The target is a SpoVG family protein from Hyphomicrobiales.

Target sequence: MQIIAIRPETGGRTLARFDLQLVGGVRLYNLKLMERPDGSRRVFAPSAFGSAAATFQTEVAQEIVRAAGVALGEKTSDRSAA

Starting antibody Fv, numbered sequentially along each chain: VH: QVQLQESGPGLVKPSETLSLTCTVSGFSVRKSNWHWVRQAPGKGLEWLGVILRTGGTLYNTPFTSRLTISVDTSKNQFSLKLSSVTAADTAVYYCARFGGYAFAHWGQGTLVTVSS VL: EIVLTQSPDFQSVTPKEKVTITCRASQSVFNYLHWYQQKPDQSPKLLIKHATTLESGIPSRFSGSGSGTDFTLTINSLEAEDAATYYCQQGFNLPETFGQGTKLEIK

This is the structural model for those sequences.
Amino acid sequence: MQIIAIRPETGGRTLARFDLQLVGGVRLYNLKLMERPDGSRRVFAPSAFGSAAATFQTEVAQEIVRAAGVALGEKTSDRSAA
Amino acid sequence: QVQLQESGPGLVKPSETLSLTCTVSGFSVRKSNWHWVRQAPGKGLEWLGVILRTGGTLYNTPFTSRLTISVDTSKNQFSLKLSSVTAADTAVYYCARFGGYAFAHWGQGTLVTVSS
Amino acid sequence: EIVLTQSPDFQSVTPKEKVTITCRASQSVFNYLHWYQQKPDQSPKLLIKHATTLESGIPSRFSGSGSGTDFTLTINSLEAEDAATYYCQQGFNLPETFGQGTKLEIK
Repeated sequence: MQIIAIRPETGGRTLARFDLQLVGGVRLYNLKLMERPDGSRRVFAPSAFGSAAATFQTEVAQEIVRAAGVALGEKTSDRSAA
Repeated sequence: QVQLQESGPGLVKPSETLSLTCTVSGFSVRKSNWHWVRQAPGKGLEWLGVILRTGGTLYNTPFTSRLTISVDTSKNQFSLKLSSVTAADTAVYYCARFGGYAFAHWGQGTLVTVSS
Repeated sequence: EIVLTQSPDFQSVTPKEKVTITCRASQSVFNYLHWYQQKPDQSPKLLIKHATTLESGIPSRFSGSGSGTDFTLTINSLEAEDAATYYCQQGFNLPETFGQGTKLEIK
């Protein structure tokens, strides 16, 4: 998987929005990297009509969170995936 | 109001390290993303890099081996170090705050001349 | 890297004329395109954010339009104080990039 574009944010729990290339020719746009109060991070897809446009299995979500952290200039760390 | 002020030596010898500090007033350095931009005399604006509120750093491709941006939260400052400078690094250096996907707050700029 | 190309590089203009400056992006930046004014020996000043939104305190004679790859800054009735260099900047993807600048001089 590959980060196509990343837009860091200021303020609030959203650290960045980003666009993602998955295998199989799938591209996802405007995903959110969010930080919880305990410092752990989650990825969310945009919602349409009250539903998330996509959800991710835990292992895939952790990989996406790690890739987003690298795209934000962070060194690899297991703590960002918890 | 948020204010940014660059400080550092105005003259640096070739092969040495250019070191600048930006003092932030009216806002916590920990809560925003902080950028360095430079402008060679008579030329356009060149983005150098950013330190994010997450602690991550990103540098423009030509500078990845020479540039370090860091934060000192105790002094509410962020800094630039550019190693192995040449005359091509002579420029006005600006610190800037990124807000709303745009650069709304800029320092006054400081000229750094690289000369023997 | 997203390249921004401005046109013209230079323009000599008469006060009260309408001035148009263009910025073209090498790929879509959606509306993450911003305009700055820089006077000699001064830092850049944000004029327009997100292609069309006037920054607080900027005179209404300035306006921005466009989306995607093609953007325009318009000064509807140029004043002498508007003599400056104008830059576009994209905030869609890192690294941040600027256009090469458009210098406006008063005749």

All structures and binding changes here are computational predictions, not experimental observations.

## Candidate 1: heavy 33 and 57, light 94

This candidate combines N to W at heavy position 33 (CDR-H1), T to L at heavy position 57 (CDR-H2) and L to Y at light position 94 (CDR-L3). Predicted binding is far weaker, so the starting design remains the incumbent.

Originally, heavy N33 rests against target T10, light L94 meets target P8, and heavy T57 grazes target L72 and G73. The variant cannot be placed reliably. The larger rings may crowd the interface, but no single substitution can be blamed.

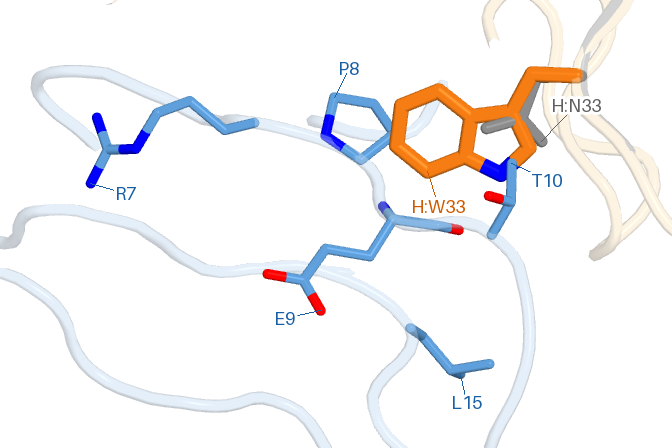
Heavy N33 to W is overlaid on the incumbent's pose near target R7, P8, E9, T10 and L15, with the old side chain gray, the new one orange and target residues blue. These views use one predicted model apiece and draw its polar contacts as dashes; the discussion ignores those that don't recur across predictions.

## Candidate 2: light 92

F to D at light position 92, in CDR-L3, is predicted to be severely damaging and is dropped. Light F92 lies against target A5 and R7, and its backbone hydrogen-bonds to R7. The variant's contacts are uncertain. Although aspartate could in principle pair with arginine, the ring's broad packing surface appears to matter more.

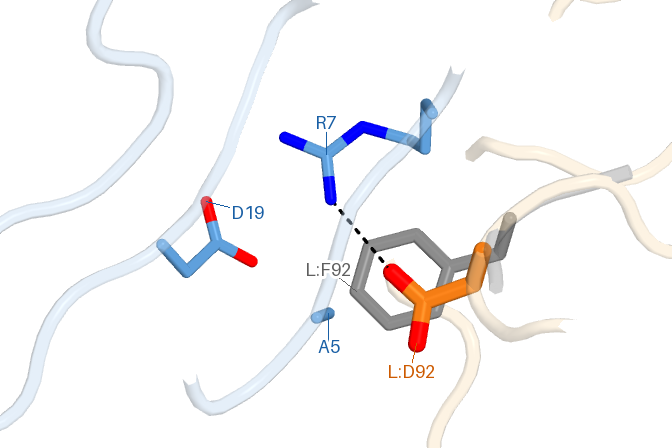
Light F92 to D is shown with target A5, R7 and D19.

## Candidate 3: heavy 33 and 53, light 94

With N to S at heavy position 33, R to K at heavy position 53 (CDR-H2) and L to V at light position 94, the candidate comes out far behind in the prediction. None is kept.

Heavy R53 contacts target T10 and G11 and hydrogen-bonds to the backbone of target E9, G11, G12 and T14. Lysine keeps the charge but lacks the branched guanidinium group that suits such a network. The other substitutions shorten side chains touching target T10 and P8. Any of these could contribute, and no dependable structure emerges.

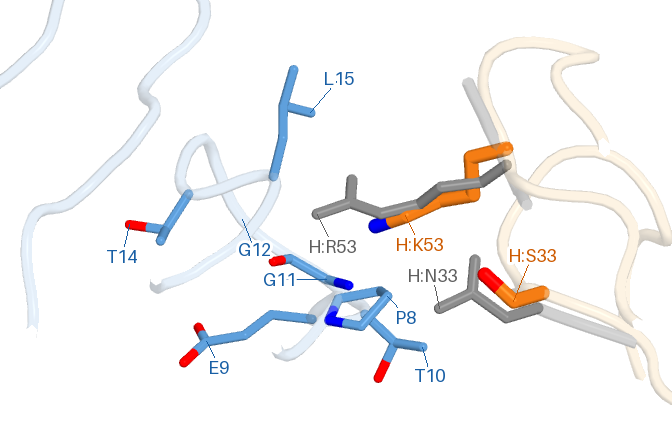
Heavy R53 to K and N33 to S are overlaid on the incumbent's pose beside target P8 through G12, T14 and L15.

## Candidate 4: heavy 52

L to F at heavy position 52, in CDR-H2, is expected to reduce affinity sharply, so leucine stays. Heavy L52 sits against the nonpolar target residues P8 and L72. Phenylalanine is also hydrophobic, which suggests a problem of size or shape, though the variant's placement is too uncertain to show it.

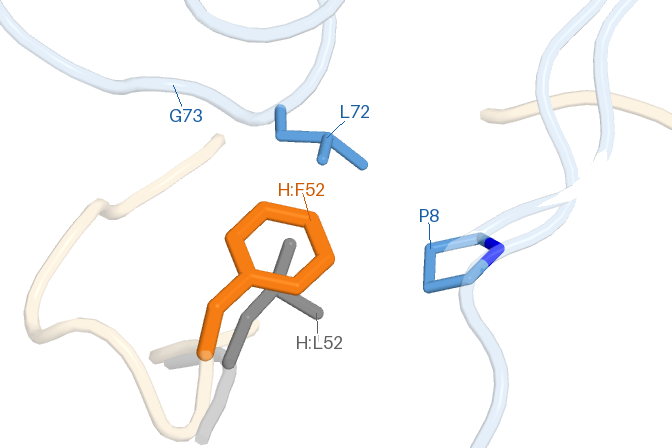
Heavy L52 to F is superimposed on the incumbent's pose near target P8, L72 and G73.

## Candidate 5: light 32

Y to W at light position 32, in CDR-L1, is far inferior by the score and is set aside. Light Y32 leans on target R7. Tryptophan often stacks well with arginine, yet this variant has no trustworthy binding geometry. Its wider, rigid ring may not fit the available space.

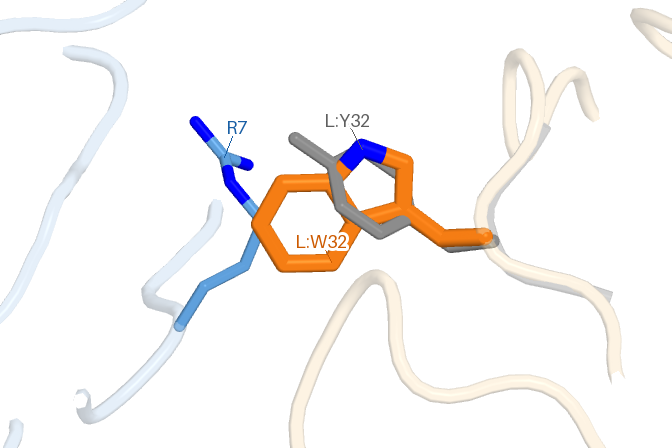
Light Y32 to W appears beside target R7.

## Candidate 6: heavy 54

Predicted binding is much weaker with T to H at heavy position 54, in CDR-H2, and the incumbent stands. Heavy T54 touches target L15 and hydrogen-bonds to target E74, roles suited to a compact side chain with both a methyl and a hydroxyl. Histidine may be too bulky, but its contacts are unresolved.

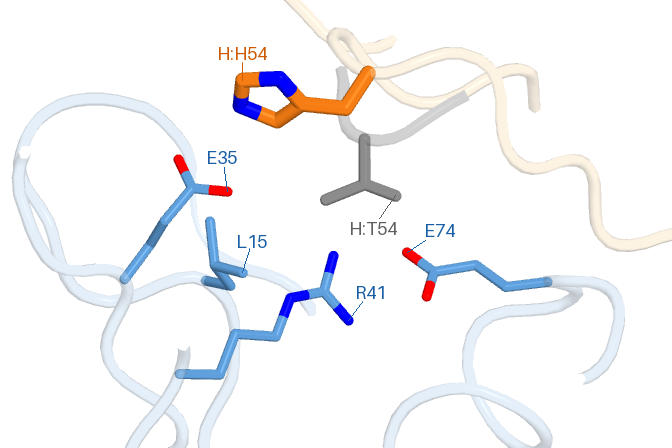
Heavy T54 to H is laid onto the incumbent's pose among target L15, E35, R41 and E74.

## Candidate 7: heavy 52

L to D at heavy position 52 is predicted to be highly damaging and is discarded. The variant has no reliable placement, but a carboxylate replacing leucine against target P8 and L72 would probably give up both hydration and hydrophobic contact. Together with the phenylalanine result, this suggests that polarity and shape both matter here.

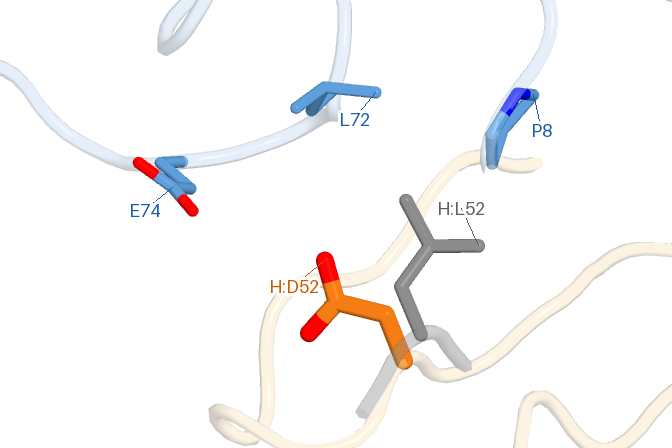
Heavy L52 to D is overlaid on the incumbent's pose with target P8, L72 and E74.

## Candidate 8: heavy 33

On its own, N to A at heavy position 33 comes out far behind in the prediction, leaving the starting design in place. Heavy N33 contacts target T10, whereas the alanine variant cannot be positioned with confidence. Added bulk cannot explain this loss, so asparagine's reach or polar amide probably contributes.

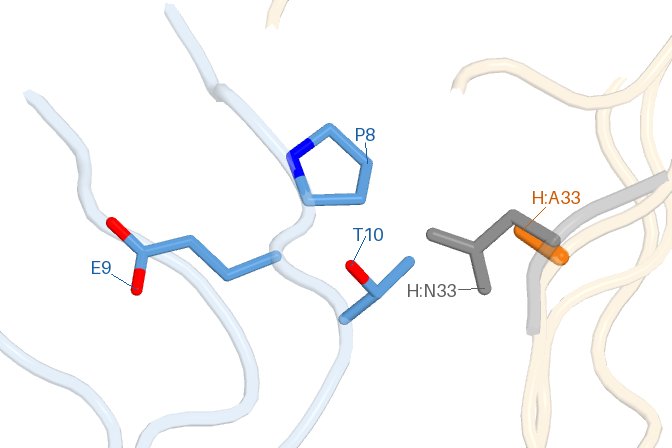
Heavy N33 to A is superimposed on the incumbent's pose near target P8, E9 and T10.

## Candidate 9: heavy 32

S to D at heavy position 32, in CDR-H1, is expected to enhance affinity, and this candidate becomes the incumbent. Serine only brushes target T10, while aspartate settles against it. Neighboring heavy N33 gives up its own packing with that threonine. The longer side chain plausibly reaches the target loop better and offers a polar partner for the threonine hydroxyl.

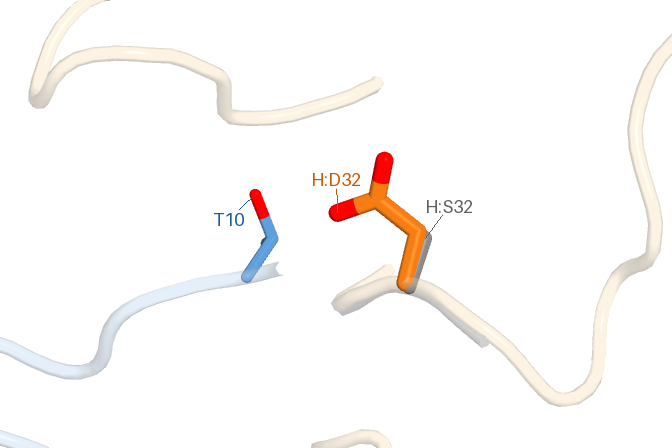
Heavy S32 to D is shown with target T10.

## Candidate 10: light 92

F to Y at light position 92 makes predicted binding stronger and is carried forward alongside heavy D32. Tyrosine preserves the contacts with target A5 and R7, including the hydrogen bond from its own backbone to R7. It also reaches target D19 and hydrogen-bonds to it. The likely benefit is a hydroxyl that engages a carboxylate without sacrificing the ring.

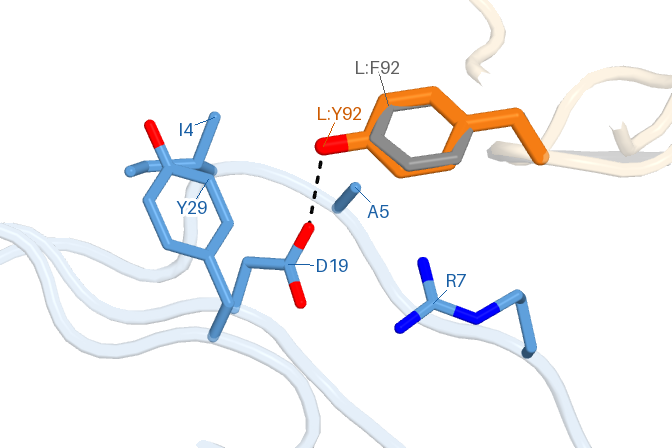
Light F92 to Y appears among target I4, A5, R7, D19 and Y29.

## Candidate 11: light 32, 92 and 93

The light chain takes Y to F at position 32, Y to F at position 92 and N to S at position 93 (CDR-L3). The combination is far inferior by the score and is not retained.

Light F32 still meets target R7, but light F92 loses target D19. Light N93 hydrogen-bonds to the backbone of target I4 and I6, and serine keeps only the I6 bond. Elsewhere, light F30 leaves target Y29, while light L94 gains a backbone-to-backbone bond with target I6. The lost hydrogen bonds probably contribute, though the penalty cannot be divided among the substitutions.

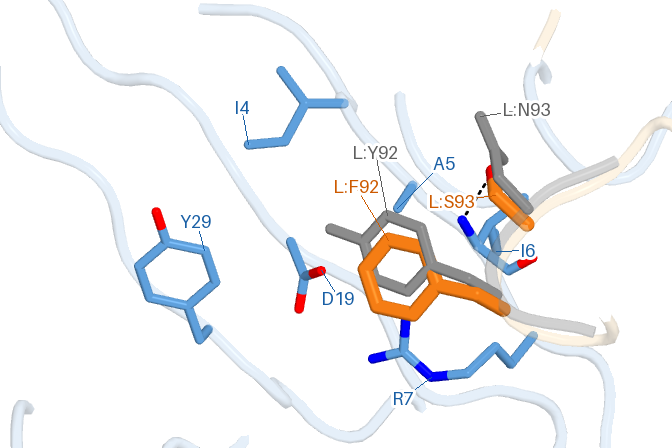
Light Y92 to F and N93 to S are shown with target I4 through R7, D19 and Y29.

## Candidate 12: heavy 58

L to T at heavy position 58, in CDR-H2, is predicted to be tolerated, with no clear gain, so the incumbent keeps leucine. Heavy L58 rests on target L72 and G73, whereas threonine only skims these and A71. Heavy R53 also loses target G11, and light N93 loses its bond to target I4. These contacts appear dispensable in this setting.

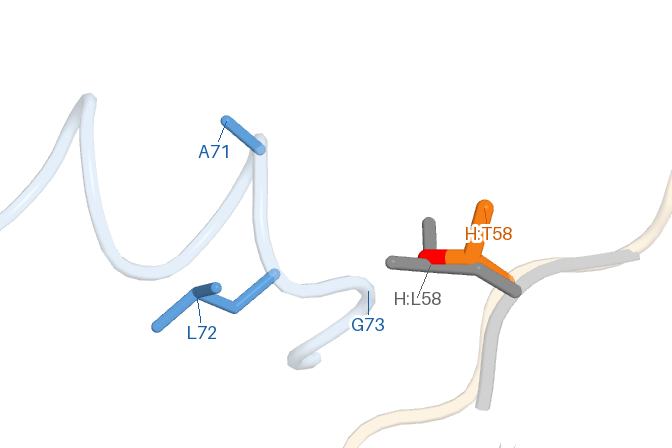
Heavy L58 to T appears beside target A71, L72 and G73.

## Candidate 13: heavy 31

Predicted binding is essentially unchanged by K to R at heavy position 31, in CDR-H1, and the substitution is not adopted. Lysine hydrogen-bonds through its backbone to target T10, while arginine makes only glancing contact with target G11. Neither side chain seems to do much at the interface, which may explain the tie.

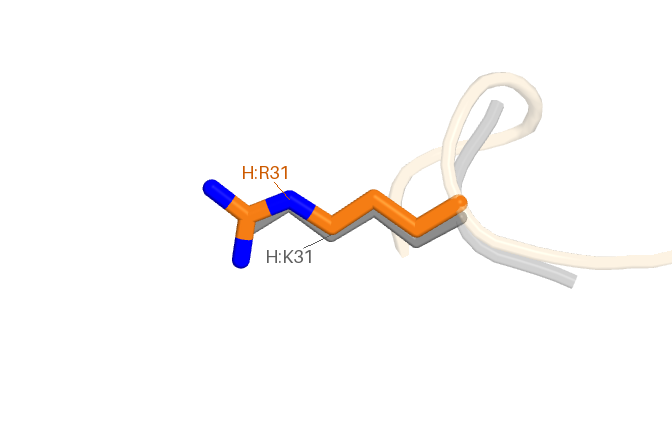
Heavy K31 to R is shown with no target residue close enough to draw.

## Candidate 14: light 32

Y to K at light position 32 comes out about level in the prediction, so tyrosine remains. Lysine keeps the contact with target R7 despite their like charges, perhaps through its flexible hydrocarbon stem. An aromatic ring therefore seems optional here. Heavy Y101 also loses its packing against target R7 and its hydrogen bond to target E9, without an evident net cost.

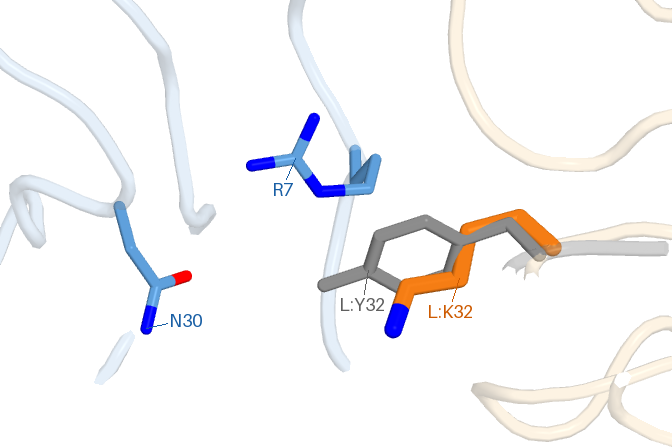
Light Y32 to K is shown near target R7 and N30.

## Candidate 15: heavy 56 and 101, light 94

This candidate carries G to A at heavy position 56 (CDR-H2), Y to R at heavy position 101 (CDR-H3) and L to I at light position 94. Together they are predicted to be advantageous, and all three enter the incumbent.

Heavy A56, like glycine, only grazes target L72 and G73, and now also brushes E74. Light I94 maintains the contact with target P8. Heavy R101 gives up tyrosine's interactions with target R7 and E9 and finds no stable partner. Heavy R53 stops packing against target G11, and heavy T54 loses its bond to target E74. These contacts do not explain the gain, and no individual substitution can be credited.

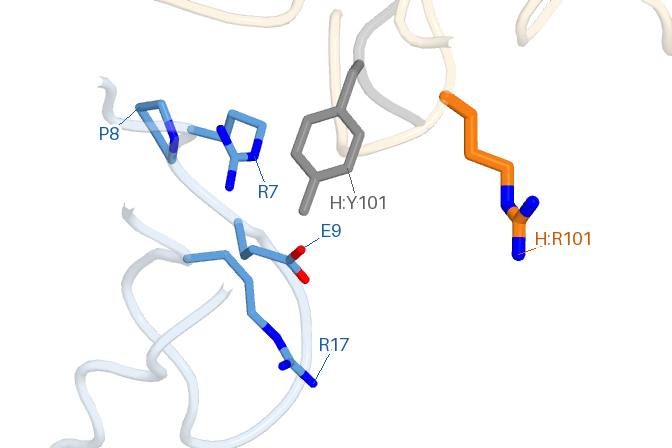
Heavy Y101 to R appears with target R7, P8, E9 and R17.

## Candidate 16: heavy 52

L to F at heavy position 52, now on the updated incumbent, is expected to reduce affinity and is rejected. The ring contacts target P8 and L72, as leucine does. Heavy R53 regains packing with target G11 and heavy A56 settles against target E74, but heavy D32 loses its packing with target T10. The extra bulk may shift neighboring loops unfavorably, consistent with candidate 4.

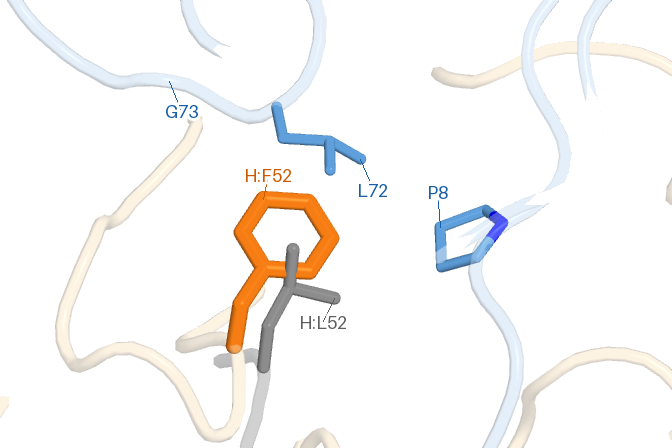
Heavy L52 to F is shown beside target P8, L72 and G73.

## Candidate 17: heavy 32 and 33, light 91

D to A at heavy position 32, N to S at heavy position 33 and G to S at light position 91 (CDR-L3) together give weaker predicted binding. The incumbent is unchanged.

In the incumbent, heavy D32 both touches and hydrogen-bonds to target T10, while heavy N33 bonds to the backbone of target E9. Heavy A32 has no lasting contact, and heavy S33 only brushes those residues. Light 91 grazes target R7 either way. The lost CDR-H1 bonds are a plausible cause, although the substitutions are not separated.

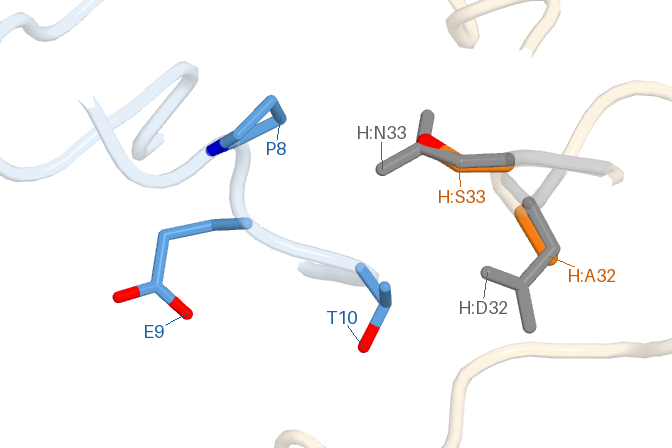
Heavy N33 to S and D32 to A appear with target P8, E9 and T10.

## What the predictions favor

Candidate 15 is the best overall, with far stronger predicted binding than the start and a confidently modelled interface. It carries heavy D32, A56 and R101, and light Y92 and I94.

Final sequence: VH: QVQLQESGPGLVKPSETLSLTCTVSGFSVRKDNWHWVRQAPGKGLEWLGVILRTGATLYNTPFTSRLTISVDTSKNQFSLKLSSVTAADTAVYYCARFGGRAFAHWGQGTLVTVSS VL: EIVLTQSPDFQSVTPKEKVTITCRASQSVFNYLHWYQQKPDQSPKLLIKHATTLESGIPSRFSGSGSGTDFTLTINSLEAEDAATYYCQQGYNIPETFGQGTKLEIK

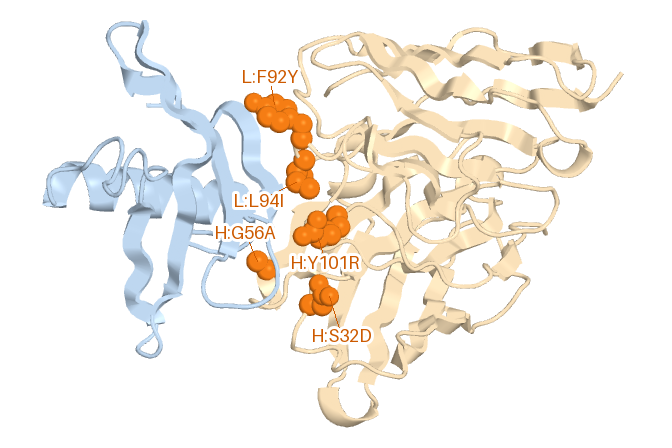
The whole final complex shows the target in pale blue, the binder in pale orange and side chains that differ from the start as orange spheres.

Along the target's E9 to T14 loop, the predictions favor hydrogen-bonding side chains: aspartate at heavy 32 for target T10, asparagine at heavy 33 for the E9 backbone, and probably arginine at heavy 53 for the G12 and T14 backbone, though that arginine is never varied alone. Target P8 and L72 suit leucine at heavy 52, and target L15 suits a compact threonine at heavy 54.

On the light chain, tyrosine is preferred at 92, where it meets target A5 and R7 and offers a hydroxyl to target D19. Light N93, bonding to the target I6 backbone, and an aliphatic residue at light 94, against target P8, are supported only by combined substitutions. Heavy A56, heavy R101 and light I94 are best treated as a set.

Heavy 31 tolerates arginine, heavy 58 threonine and light 32 lysine. The predictions argue against phenylalanine or aspartate at heavy 52, histidine at heavy 54, tryptophan at light 32, aspartate at light 92, and trimming the polar side chains at heavy 32 and 33.